The target is the phytocyanin domain of early nodulin-like protein 14 from Arabidopsis thaliana.

Target sequence: NEVTVGGKSGDWKIPPSSSYSFTEWAQKARFKVGDFIVFRYESGKDSVLEVTKEAYNSCNTTNPLANYTDGETKVKLDRSGPFYFISGANGHCEKGQKLSLVVIS

Starting antibody Fv, with heavy (H:) and light (L:) chains each numbered sequentially: VH: QVQLVQSGAEVKKPGSSVKVSCKASGYTFTDYAMNWVRQAPGQGLEYLGIINPDIGLANYNEKFKGRVTITADKSTSTAYMELSSLRSEDTAVYYCARPAFYDNGSPESLAVWGQGTMVTVSS VL: DVVMTQSPLSLPVTLGQPASISCRSSQSVVDFFGDTLLYWFQQRPGQSPRRLIYQVSNRSSGVPDRFSGSGSGTDFTLKISRVEAEDVGVYYCMQAGTDLSTFGQGTKLEIK

The predicted pose of the binder on its target:
């Protein structure tokens, strides 16, 4: 199964206010091993970084586990447990462009 | 078991400030927004504002014109609401509230409420 | 701000009869993610509010089948098919679809 980040809007971008959280939105879904999560954004102006929990918490964009810039990023959730994603665009993570999700087997 | 435990009742004079705390337990504090709502005696519910404790970003009801400040301390899993320049009409029960999450299957706004903190403003 | 207007504000009902509460928003309550974030809360005398309905029509866990929510656009309705004594209290609609949530004025349900 594929789940597009941002629900019906489908956009990976800075949320318009603190009332909107990708992490809270993601809690509505039941992610299972083998599912794909899809990020849509403008290539060249944004990115998706898969990161550790520590880098997620600090919005540290150095040394990510993976760095995607292709504009339509499809990540296979290939293990159970938590996954952490942040925007690599300057200042975007700190403004809420980040996602924590938990995959169940 | 998700719990939101608020600080005790306060009696304040007009013109002073009050700071109400809300200690969260039983869940990952930074994963969920924290909302503040009040209810004056015999009146309806009034929304004060919200904070994303992960990034520290808060939004406020414009009615309060900068008198409200909402903050969060990640290290103690505690949110705070401070209301300044108190008036008699600020007498109310103040609640913190958090959306539902994983354990009840319903990621909904304002699903877990604190016990409320009575703030009385009188001269 | 989004204004939520409830009607009626006072609702006396005979036990066993239906009740209906209207809630109208001043603008769309569809959030950033495309979800319609319209909620109904019940506040029994002396208690904190509790959620009855989330996202227009979904009953929260433990809410009896006699409660139902409906609506679209800016017009929403809470219905109680057969009012019971335990239903006494104040009912609020709330939107969370914009950057600041707002409540309706409340509807006080009483047994006449």
């Amino acid at each position: 199964n594929e789940v597009t980040v941002g629900g019906k809007s489908g956009d990976w971008k800075i949320p318009p206010s603190s009332s909107y959280s990708f992490t809270e939105w993601a809690q509505k879904a039941r992610f299972k091993v083998g599912d794909f999560i899809v990020f849509r954004y403008e290539s060249g102006k944004d990115s998706v970084l898969e990161v550790t929990k520590e880098a997620y918490n600090s919005c540290n964009t150095t040394n990510p586990l993976a760095n995607y810039t292709d504009g339509e990023t499809k990540v296979k959730l290939d293990r159970s447990g938590p996954f952490y994603f942040i925007s690599g665009a300057n200042g975007h993570c700190e403004k809420g462009q980040k996602l924590s999700l938990v995959v169940i087997s | 078991q998700v719990q939101l435990v608020q600080s005790g009742a306060e009696v304040k004079k007009p013109g002073s400030s009050v700071k109400v705390s809300c200690k969260a337990s039983g869940y990952t504090f930074t994963d969920y927004a924290m909302n503040w709502v009040r209810q004056a005696p015999g009146q309806g519910l009034e929304y004060l504002g919200i904070i994303n404790p992960d990034i520290g970003l808060a939004n406020y009801n414009e009615k309060f014109k900068g008198r409200v400040t909402i903050t969060a301390d990640k290290s103690t899993s505690t949110a705070y609401m401070e209301l300044s320049s108190l008036r008699s009409e600020d007498t109310a029960v103040y609640y913190c509230a958090r959306p539902a999450f994983y354990d009840n299957g319903s990621p909904e706004s304002l699903a877990v409420w604190g016990q409320g903190t009575m703030v009385t403003v009188s001269s | 701000d989004v204004v939520m207007t409830q009607s009626p504000l006072s609702l006396p009902v005979t036990l066993g009869q239906p009740a209906s509460i209207s809630c109208r928003s001043s603008q769309s309550v569809v959030d950033f993610f495309g979800d319609t974030l319209l909620y109904w809360f019940q506040q029994r005398p002396g208690q904190s509010p509790r959620r009855l309905i989330y996202q227009v029509s979904n009953r929260s866990s433990g809410v009896p089948d006699r409660f139902s929510g409906s609506g679209s656009g800016t017009d929403f309705t809470l219905k109680i098919s057969r009012v019971e004594a335990e239903d006494v209290g104040v009912y609020y609609c709330m939107q969370a679809g914009t950057d600041l949530s707002t409540f309706g004025q409340g509807t006080k349900l009483e047994i006449k």

All structures and binding effects described here are computed predictions, not laboratory measurements.

Q: Does the L:T98S substitution tend to improve or spoil predicted binding?

A: It seems to do neither, so the starting design remains the parent, the best design so far. Threonine and serine both just graze target S19 and Y20, suggesting that this CDR-L3 methyl group contributes little.

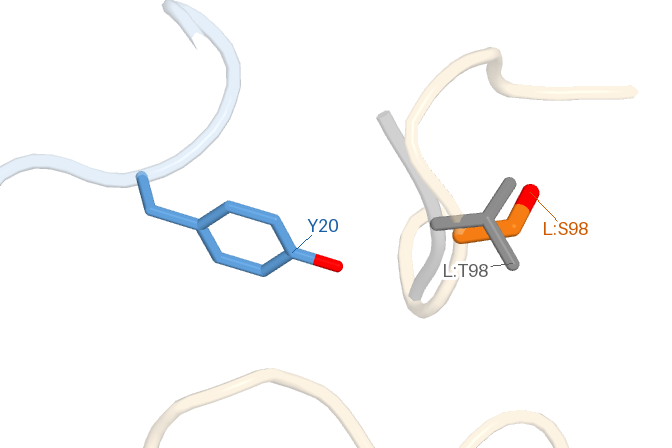
L:T98S beside target Y20, with the old side chain gray, the new one orange and the target blue. In every panel, a dashed line is a polar contact in that particular model; only those that persist from model to model count as bonds in the text.

Q: Is predicted binding better after H:A58T and H:N59S, or not?

A: It's worse. In CDR-H2, H:T58 gains a backbone hydrogen bond to target S18, but the shorter H:S59 bonds only to S18, where asparagine also reaches S17. L:D99 loses its backbone bond to target S19 too, so a looser hold on this serine-rich loop may be the cost.

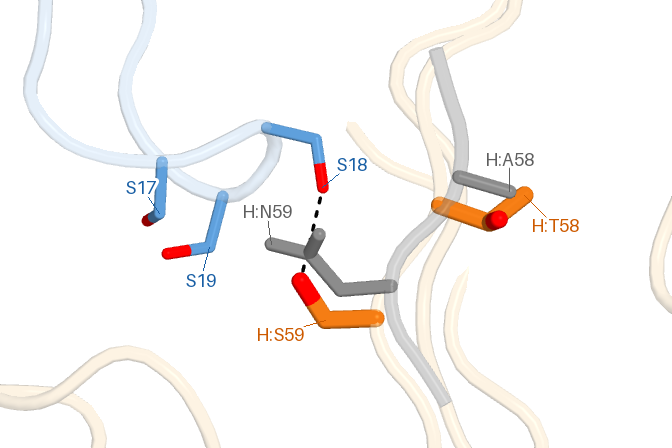
H:A58T and H:N59S with target S17, S18 and S19.

Q: Is the variant with H:I55Q and L:F32M predicted to be a poorer binder than the parent?

A: Yes, far poorer. In the parent, H:I55 rests against target K95 and G96, while L:F32 nestles among target K13, P15, P16, Y20 and F22. Losing that packing is a plausible cause, but the variant cannot be placed reliably, and neither substitution can be singled out.

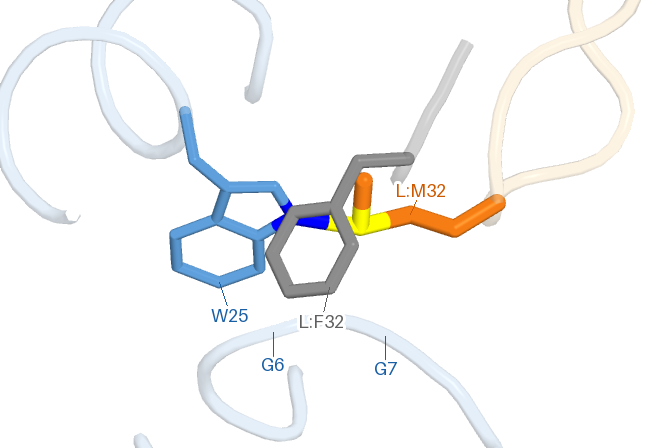
L:F32M, with the parent laid onto the new pose, near target G6, G7 and W25.

Q: I'm deciding whether to order the variant with H:D54L and H:L57N. Is it expected to bind better or worse than the parent?

A: Worse; predicted binding drops. H:D54 forms a salt bridge with target K98, which uncharged leucine only brushes. Nearby in CDR-H2, H:N57 gives up leucine's packing against target S18. Either loss could matter.

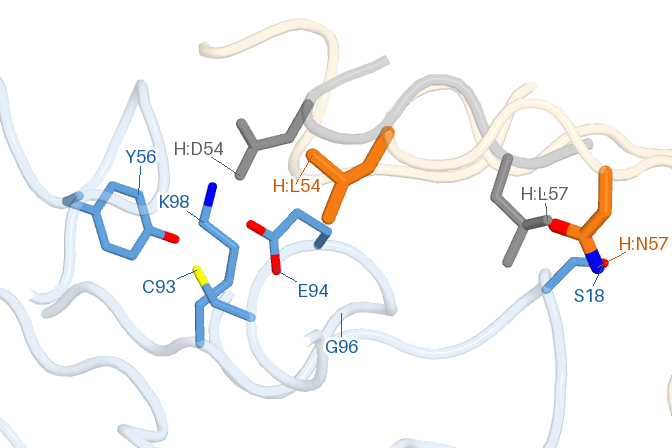
H:D54L and H:L57N with target S18, Y56, G96 and K98.

Q: With H:Y32F and L:D31G, would you call the modelled result a stronger or weaker binder?

A: Stronger, and both substitutions enter the parent. In CDR-H1, H:F32 still lies against target Q27 but has no hydroxyl to bond with it. In CDR-L1, glycine sheds most of aspartate's contact with target Y20. These losses don't explain the gain, though glycine might let the loop settle more comfortably.

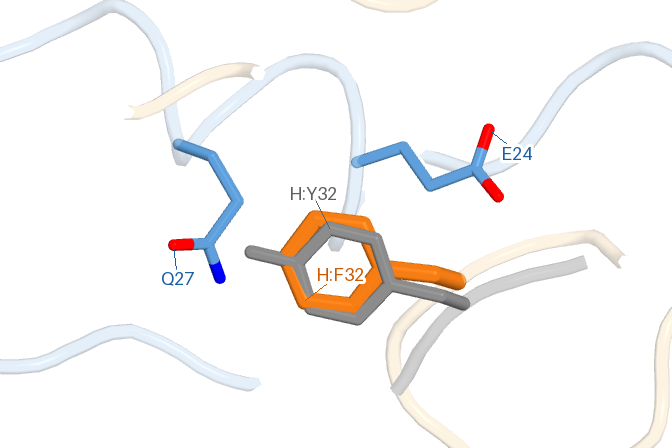
H:Y32F with target E24 and Q27.

Q: Do H:A33S and H:D54L strengthen or weaken the predicted complex?

A: They weaken it. The binder shifts, and H:S33 only skims target E24, without the backbone hydrogen bond that alanine makes. H:L54 again forfeits the salt bridge to target K98. Both variants carrying this leucine fare worse, which makes it the likelier culprit.

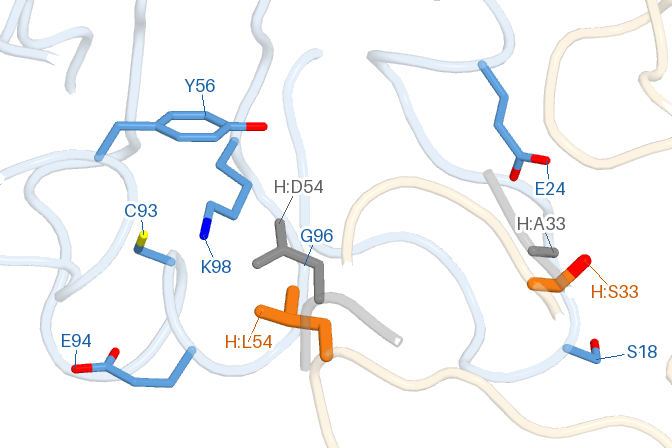
H:A33S and H:D54L with target S18, E24, Y56 and K98.

Q: Could you tell me whether H:F101S and L:F33E tend to improve or spoil predicted binding?

A: They spoil it badly. The parent's H:F101 leans on target E24, and L:F33 sits among target G6, Y20, S21, F22 and W25. The variant has no trustworthy pose to inspect, but a charged glutamate probably suits that aromatic patch poorly. Removing the CDR-H3 ring may also hurt.

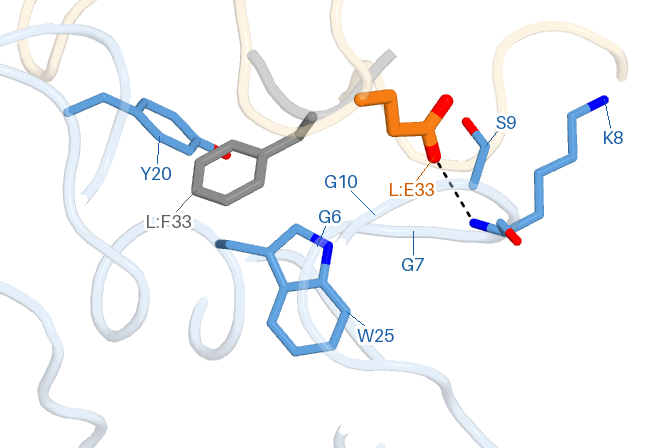
L:F33E with target G6 through G10, Y20 and W25.

Q: Is modelled binding better after H:A33S and H:L110Q, or not?

A: Better, yes, and both are carried forward. This time H:S33 keeps the backbone hydrogen bond to target E24 and adds a bond through its hydroxyl, a natural partner for glutamate. H:D54, intact here, gains a bond to target Y56. Neither H:L110 nor H:Q110 touches the target consistently, but an indirect effect through CDR-H3 could share the credit.

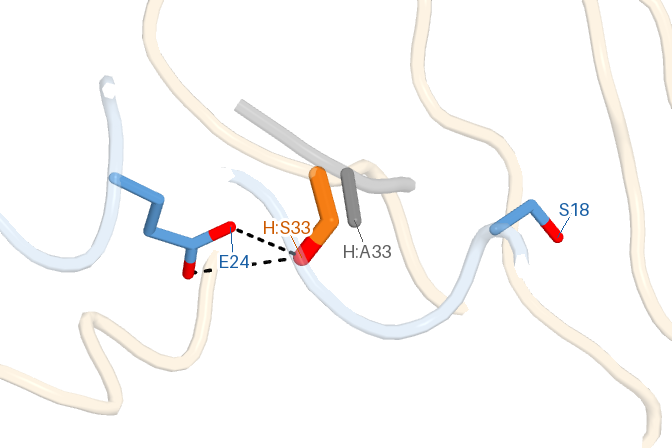
H:A33S with target S18 and E24.

Q: Is the L:F32W variant a poorer predicted binder than the parent?

A: No, an equivalent one, and the parent stays. Tryptophan covers the same target residues as phenylalanine: K13, P15, P16, Y20 and F22. Its backbone bond to target S9 disappears, while CDR-H3 picks up contacts with target R30. The proline-lined surface seems to accept either aromatic side chain.

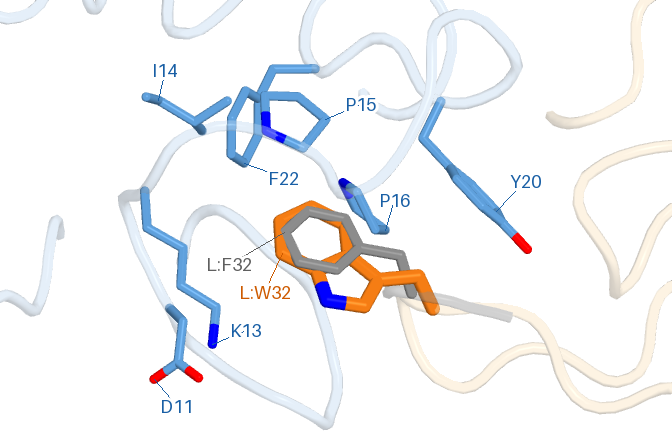
L:F32W with target K13, P15, P16, Y20 and F22.

Q: Suppose I order the H:F32Y variant. Is it expected to bind better or worse than the parent?

A: Neither; the prediction is about the same, so phenylalanine stays. Both rings lie against target E24 and Q27, and tyrosine restores the hydrogen bond to Q27 without a net benefit. This hints that L:D31G drives the earlier paired gain, although the parent has since changed.

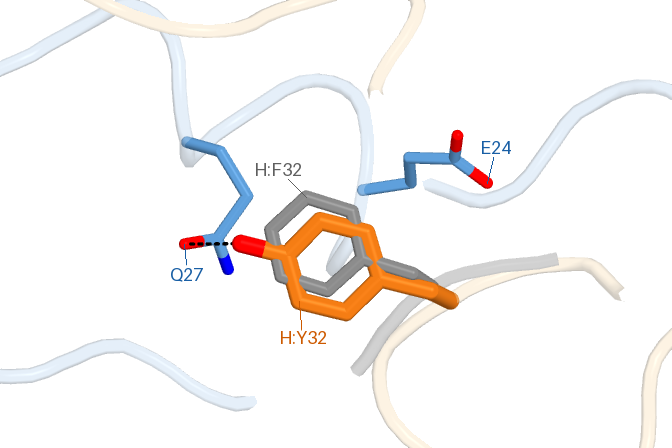
H:F32Y with target E24 and Q27.

Q: If H:N52R and H:Y102R were made, would you predict a stronger or weaker binder?

A: Weaker. H:R52 reaches further than asparagine, bonding to the backbone of target Y20 and G96. H:R102 bonds to the backbone of target Q27, K28 and A29 but loses tyrosine's packing against E24 and W25. Meanwhile, H:D54 lets go of target Y56 and K98. The new bonds apparently fail to repay those losses.

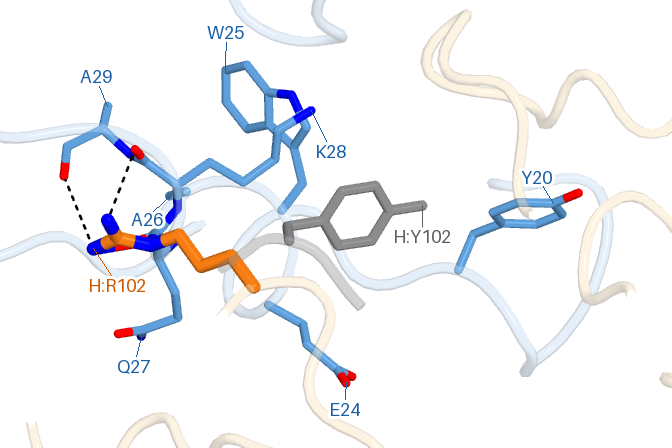
H:Y102R with target Y20 and E24 through A29.

Q: Do H:D31N and L:G31F strengthen or weaken the modelled complex?

A: They weaken it greatly. The binder docks differently, with H:N31 trading contact with target T23 for a backbone bond to Q27. Where L:G31 skims target Y20, phenylalanine lies against W25, K28 and A29. Its bulk may not fit the original arrangement, though the trial doesn't separate the substitutions.

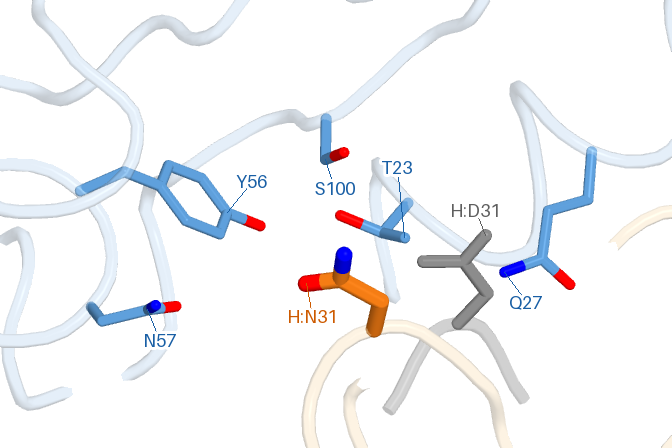
H:D31N with target T23, Q27, Y56, N57 and S100.

Q: Does H:P99L tend to improve or spoil predicted binding?

A: It improves it, and this variant becomes the parent. Neither proline nor leucine makes lasting contact with the target from this CDR-H3 position. Elsewhere, backbone hydrogen bonds rearrange: H:F101 gains one to target E24 and L:T98 to Y20, while H:Y102 loses one to target K28 and L:G34 to S9. Removing proline's constraint may help the loop seat itself.

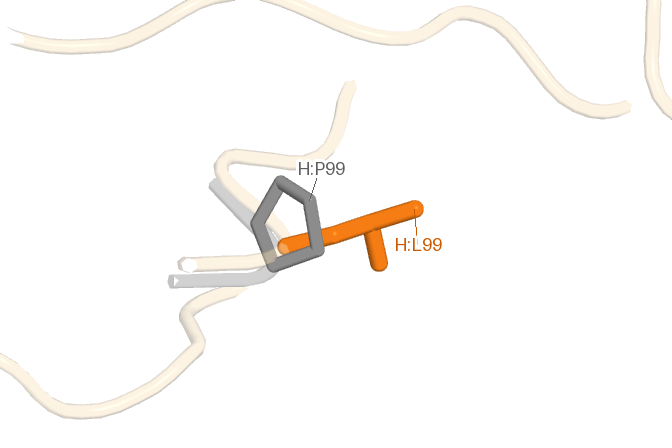
H:P99L, with no target residue close enough to draw.

Q: Is predicted binding better after H:D54Q, or not?

A: No, it's worse. Glutamine still touches target Y56 and K98 and bonds to N57, but lacks aspartate's salt bridge to K98 and hydrogen bond to Y56. Together with the leucine variants, this lone substitution suggests that the negative charge matters and polarity alone cannot replace it.

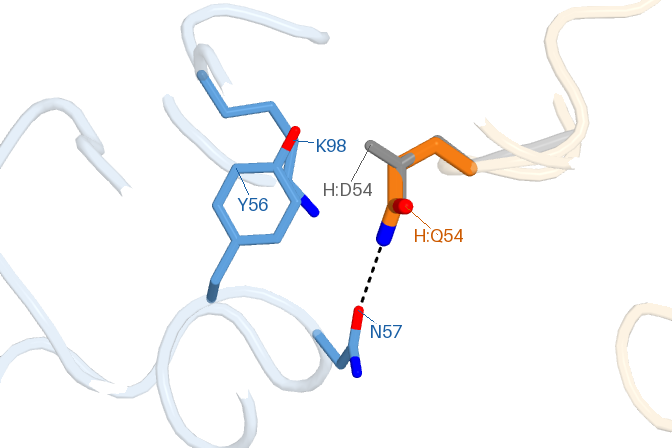
H:D54Q with target Y56, N57 and K98.

The best design overall carries H:Y32F, H:A33S, H:P99L, H:L110Q and L:D31G. It is predicted to bind far better than the starting antibody, with a confidently modelled interface.

Final sequence: VH: QVQLVQSGAEVKKPGSSVKVSCKASGYTFTDFSMNWVRQAPGQGLEYLGIINPDIGLANYNEKFKGRVTITADKSTSTAYMELSSLRSEDTAVYYCARLAFYDNGSPESQAVWGQGTMVTVSS VL: DVVMTQSPLSLPVTLGQPASISCRSSQSVVGFFGDTLLYWFQQRPGQSPRRLIYQVSNRSSGVPDRFSGSGSGTDFTLKISRVEAEDVGVYYCMQAGTDLSTFGQGTKLEIK

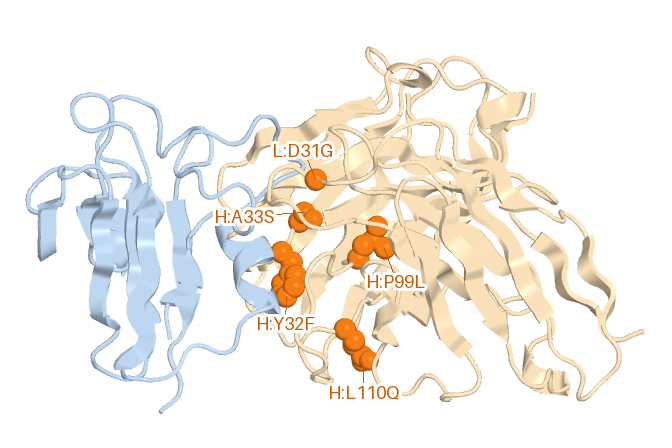
The final complex, with the target pale blue, the binder pale orange and the side chains that differ from the start as orange spheres.

Against this target, the predictions favor aromatic rings in CDR-L1: phenylalanine or tryptophan at L:32 against target P15, P16 and Y20, and phenylalanine at L:33 beside target F22 and W25. In CDR-H2, they favor aspartate at H:54 opposite target K98, and keeping H:L57 through H:N59 along the target's serine-rich loop. Around target E24 and Q27, either phenylalanine or tyrosine serves at H:32, while the best design places a small hydroxyl side chain at H:33 and retains the rings at H:101 and H:102.

Positions with little direct contact also count. Leucine is favored over proline at H:99, while glycine at L:31 and glutamine at H:110, like serine at H:33, have support only as members of pairs. The predictions argue against neutralizing H:D54. Paired trials also warn against nonaromatic residues at L:32 or L:33, bulk at L:31, and arginines at H:52 and H:102 that add hydrogen bonds at the expense of established contacts.